The binder covers a largely helical patch on a bacterial Orf172 (bacteriophage T5-type) DNA-binding domain-containing protein, where aromatic and sulfur-containing side chains lie among polar and charged ones. All structures and outcomes here are computed predictions, not measurements.

Target: MGVTYGMTDHSISVKEFAEANGLLRQTVFKTLKRLDIEPSKSRGGKQNRGQTISYITEDDARRVLEALAASRSYQPEREGDETEFPDAALYDIGVFYLLCLEPEHDPSRFKVGFASNLNERLRQHRCSAPFTQVVKTWPCRRLWEKTAIECVTDGCERLHTEVFRTQSLESVEAKCAQFFAMMPKLAGAQST

Starting binder, 63 residues: QSLFEEELEEIYEKILEFAKEEEISKYDAAEKYVETFPDSIPKGVDKEFLKIFLKPIFKRLSQ

Initially, the binder's third helix sets Phe49, Ile52 and Phe53 against a surface including target Cys151, Phe179 and Met182, with binder loops on either side. Mutations always refer to the binder. The baseline is the best design so far.

## Round 1

Do S2G, E6R, F49H and K55A improve complementarity with the target?

Prediction: No, binding worsens greatly, and no reliable pose emerges. Binder Phe49 lay against target Cys151, Lys175, Gln178 and Phe179, a site that may suit polar histidine poorly. Alanine also cannot keep Lys55's salt bridge to target Asp154. The baseline stands.

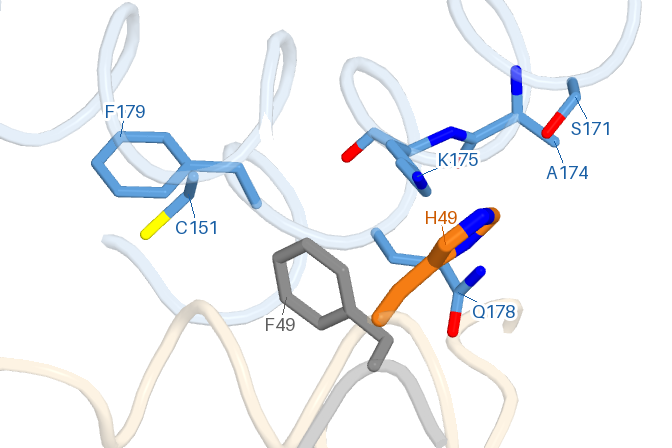
F49H overlaid on the baseline pose near target Cys151, Lys175, Gln178 and Phe179, with the old side chain gray, the new orange and target residues blue. Here and below, any dashes link polar atoms that lie close in one sampled model; the text goes by what most predictions agree on, which may be fewer bonds.

## Round 2

Does the E10D, F37N, P56V variant represent an improvement in binding?

Prediction: Yes, an improvement, in a different pose. Binder Pro56 made no lasting contact, whereas Val56 meets target Glu150 and Cys151. Valine plausibly adds nonpolar packing and restores a backbone hydrogen-bond donor to helix 3, though it is not tested alone. Positions 10 and 37 stay off the target. All three carry forward.

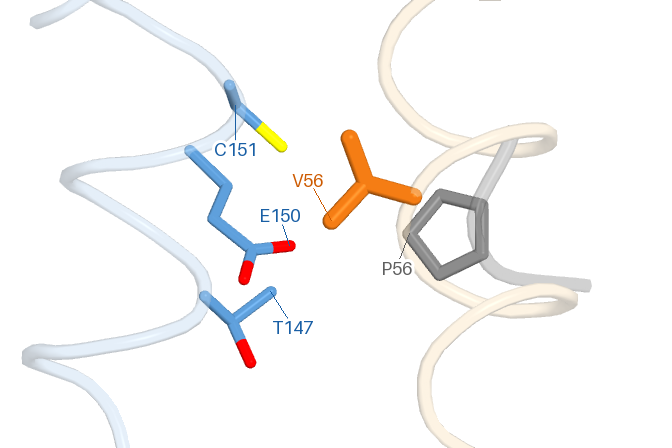
P56V beside target Thr147, Glu150 and Cys151.

## Round 3

Before ordering it, would you expect the F4W, D46Y, F49Y, I52W variant to bind better or worse?

Prediction: Far worse, with no dependable pose. All four residues grow, and all touched the target: Phe4 at Met183, Asp46 at Gln178, Phe49 around Phe179, and Ile52 at Cys151 and Asp154. Crowding is a possible cause.

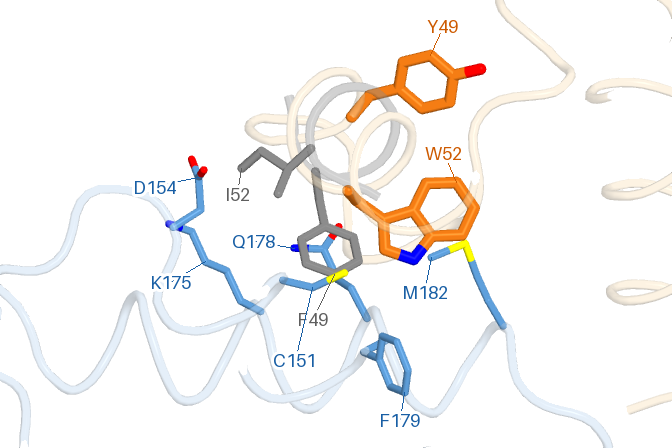
F49Y and I52W overlaid on the baseline pose near target Cys151, Asp154 and Phe179.

## Round 4

What is the verdict on L8D, D46Y and V56K: tighter, looser or the same?

Prediction: Much looser, with the pose unresolved. Charges replace binder Leu8, which grazed target Met182, and Val56, which rested on Glu150 and Cys151. Burying them could be costly, as could tyrosine's bulk beside target Gln178.

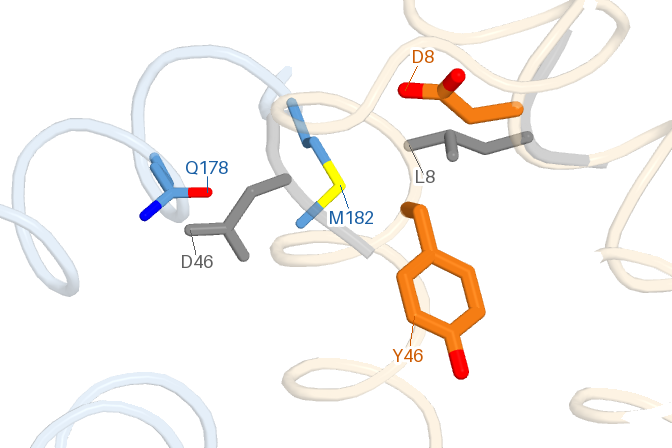
D46Y and L8D overlaid on the baseline pose near target Gln178 and Met182.

## Round 5

How do E9K and N37Y affect the thermodynamic favourability of binding?

Prediction: It is essentially unaffected. Neither position engages the target before or after. A shifted pose brings binder Phe4 onto target Trp144 and Thr147, without evident benefit, so neither mutation is kept.

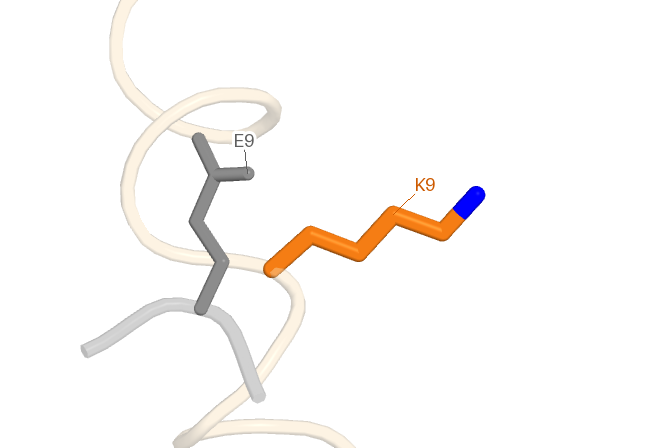
E9K, with the baseline overlaid on the new pose and no target residue close enough to draw.

## Round 6

Do E5P and D46S undermine what the baseline does well?

Prediction: No, they build on it. Binder Ser46 keeps Asp46's backbone hydrogen bond to target Gln178 and adds another, suggesting that a small hydroxyl suits this amide. Pro5 gives up Glu5's faint contacts around target Met183 but may stiffen the loop. Both join the baseline, their contributions unseparated.

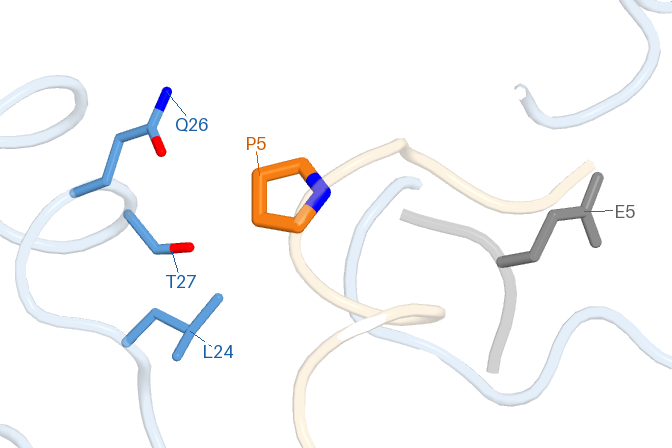
E5P near target Leu24, Gln26 and Thr27, with the baseline overlaid on the new pose.

## Round 7

Do F4Y, P42E and F49L improve the fit to the target?

Prediction: No, binding worsens greatly. Binder Leu49 no longer reaches target Cys151 or Met182, Glu42 loses proline's contact with Met182, and Tyr4 leaves Met183 to brush Thr147. Thinner nonpolar packing probably explains the drop.

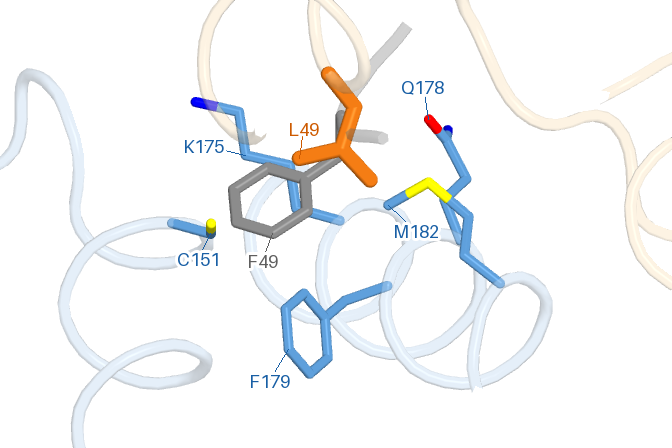
F49L near target Cys151, Phe179 and Met182, with the baseline overlaid on the new pose.

## Round 8

Is the L3E, E9R, S40E, F58L variant an improvement?

Prediction: Yes, binding improves. Binder Leu3 only skimmed target Pro184, while Glu3 lies against Leu143 and makes a backbone hydrogen bond to Trp144. The other three stay off the target. As the pose shifts, binder Leu50 reaches target Met182, while Phe49 leaves it and salt bridges to target Asp154 and Glu150 disappear. The gain may therefore reflect repositioning more than glutamate's charge. All four are kept.

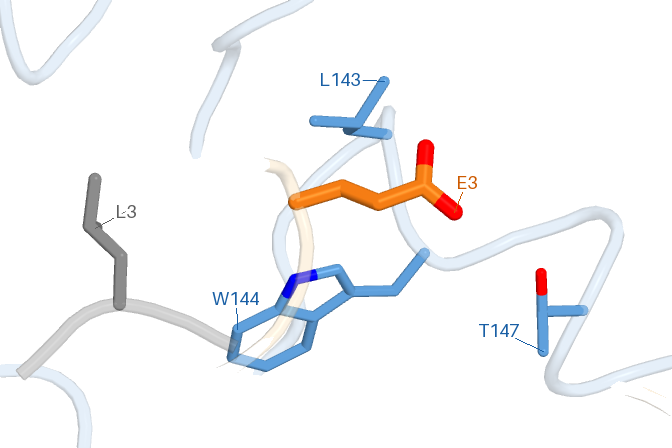
L3E beside target Leu143, Trp144 and Thr147, with the baseline overlaid on the new pose.

## Round 9

Would a binder ordered with E3I, I52V and F53L bind better or worse?

Prediction: Worse. In helix 3, Val52 loses target Cys151 and Leu53 loses Met183, as might be expected of smaller side chains. Binder Ile3 keeps target Leu143 but lacks the hydrogen bond to Trp144.

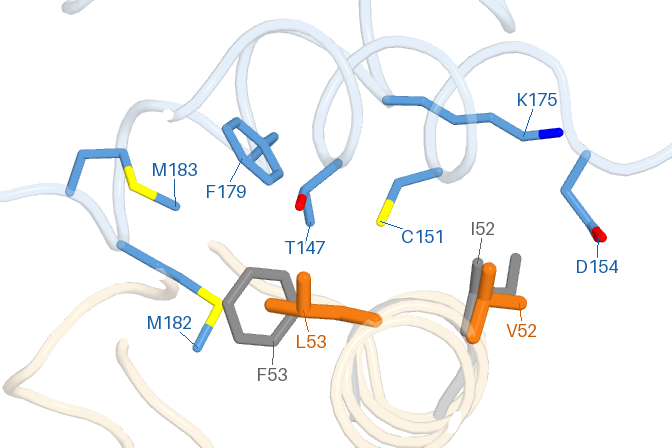
F53L and I52V near target Cys151, Asp154, Phe179 and Met183.

## Round 10

Is binding tighter, looser or the same with F49L and R60H?

Prediction: Much looser. Binder His60 preserves arginine's contacts with target Lys146 and Thr147 and adds a hydrogen bond to Glu150. Leu49 again misses target Cys151, and binder Leu50 leaves Met182. Losing the ring at 49 seems the likelier cause, though the lost arginine may matter too.

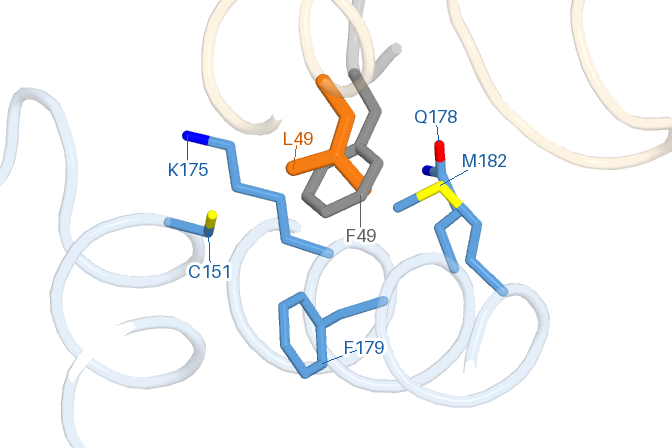
F49L among target Cys151, Lys175, Gln178, Phe179 and Met182.

## Round 11

What do F4Y, P42K, F49W and R60N do to the favourability of binding?

Prediction: It falls steeply. Binder Trp49 keeps phenylalanine's partners, but Ile52 slips off target Cys151 and Lys42 abandons Met182. Tyr4 and Asn60 hydrogen-bond to target Thr147, and Asn60 also to Glu150, apparently without compensating for the lost packing.

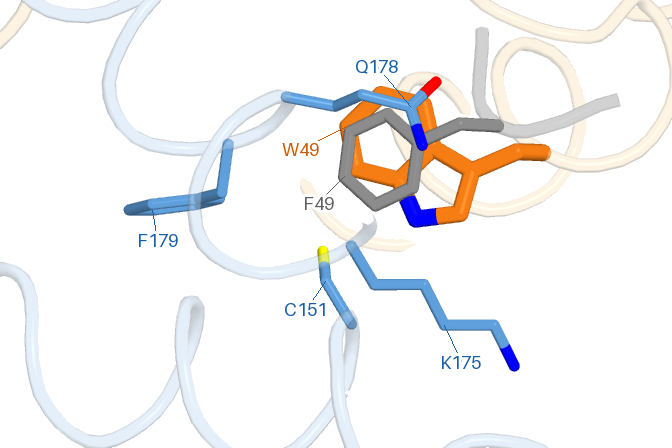
F49W among target Cys151, Lys175, Gln178 and Phe179.

## Round 12

Do K14D, T36E and I57V undermine the baseline?

Prediction: No, they improve on it, and all three carry forward. Positions 14 and 36, in helices 1 and 2, make no steady contact, and Val57 loses isoleucine's slight touch on target Thr147. The binder's N-terminal loop resettles, placing Gln1 on target Leu143 and Pro5 on Met183 while shedding other contacts. Added negative charge might help, but the contacts do not explain the gain.

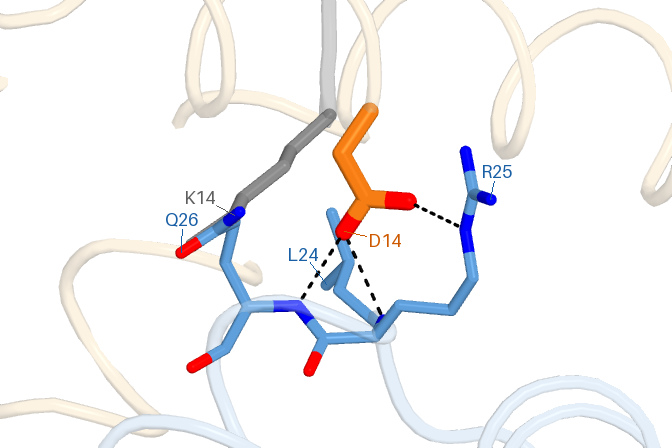
K14D near target Leu24, Arg25 and Gln26, with the baseline overlaid on the new pose.

## Round 13

Do Y27E, P38I and I41M improve complementarity?

Prediction: No, binding worsens greatly. None of the original residues held the target, and Met41 only grazes target Met182. Binder Gln1 loses target Leu143, and Arg60 its packing on Thr147. Replacing a helix 2 aromatic and a loop proline may disturb the binder's own shape.

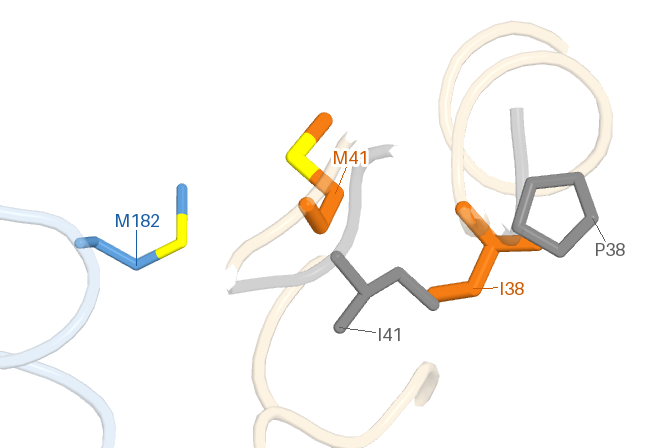
I41M and P38I with target Met182, the baseline overlaid on the new pose.

## Round 14

Does the A30M, I41M variant represent an improvement?

Prediction: No, a regression. Neither position contacts the target before or after, and the shifted pose gains more contacts than it loses, leaving the drop unexplained. Methionine may simply be too large at position 30 in helix 2.

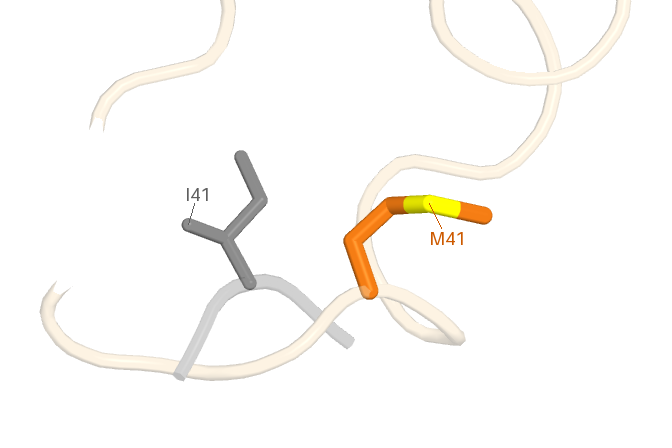
I41M, with no target residue close enough to draw.

## Round 15

Should a binder ordered with E7F and E36G bind better or worse?

Prediction: Worse. Both positions remain off the target, and contacts elsewhere offer no clear reason. Glycine could loosen helix 2, and both mutations remove negative charge.

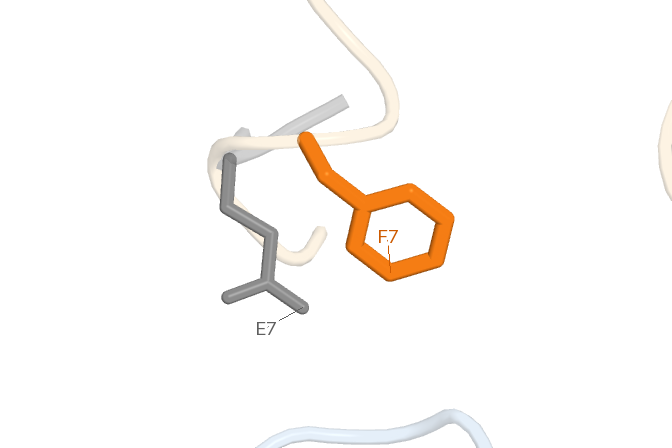
E7F, with the baseline overlaid on the new pose and no target residue close enough to draw.

## Round 16

What is the verdict on D39S, I41M and F49M?

Prediction: Looser. Binder Met49 trades target Cys151 for Met182, which binder Pro42 loses. Positions 39 and 41 make no steady contact. A flexible chain may fill the site less well than a ring, but I41M also appeared in two other weaker variants.

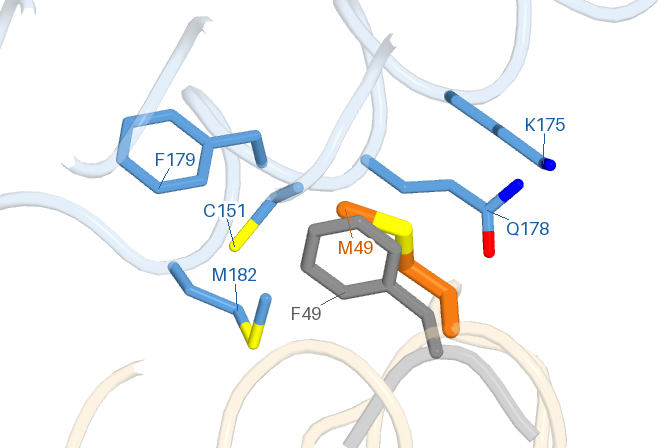
F49M among target Cys151, Lys175, Gln178, Phe179 and Met182.

## Round 17

How do N37D and D39N affect the favourability of binding?

Prediction: It goes down. The swap moves a charge along a binder loop without either residue engaging the target. Binder Pro42 gains target Ala181 and Gln1 loses Leu143, which does little to explain the result.

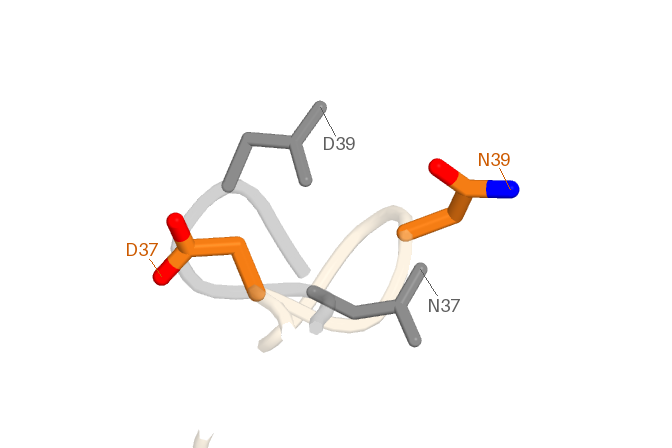
D39N and N37D, with the baseline overlaid on the new pose and no target residue close enough to draw.

## What the predictions favor

The best design is that of round 12, combining the mutations of rounds 2, 6, 8 and 12. It has a confidently modelled interface and is predicted to bind far better than the start.

Final binder: QSEFPEELRDIYEDILEFAKEEEISKYDAAEKYVEENPDEIPKGVSKEFLKIFLKVVLKRLSQ

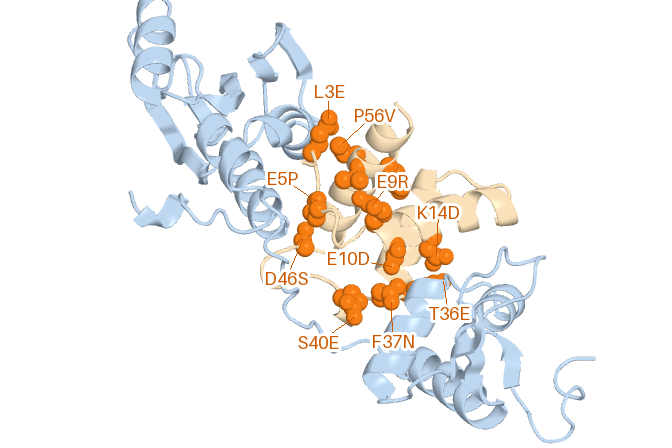
The final complex, with the target pale blue, the binder pale orange and side chains changed from the start as orange spheres.

The predictions favor a nonpolar face on helix 3: Phe49, Leu50, Ile52, Phe53 and Val56, together covering target Cys151, Phe179, Met182 and Met183. Every variant replacing Phe49 fares worse, although each carries other mutations too.

Around that core, they favor Pro42 against target Met182, a small hydrogen-bonding residue at 46 for Gln178, and an N-terminal loop lying along Leu143 and Trp144. In the final model, positively charged Lys59 and Arg60 pair with target Glu150, although Arg60 also sits near the like-charged Lys146.

With the caution that mutations always come in groups, the predictions argue against shrinking 52 and 53, adding bulk at 4, 46 or 52, and placing charges at 42 or 56. Positions away from the target also need care, since changing only those can lower predicted binding.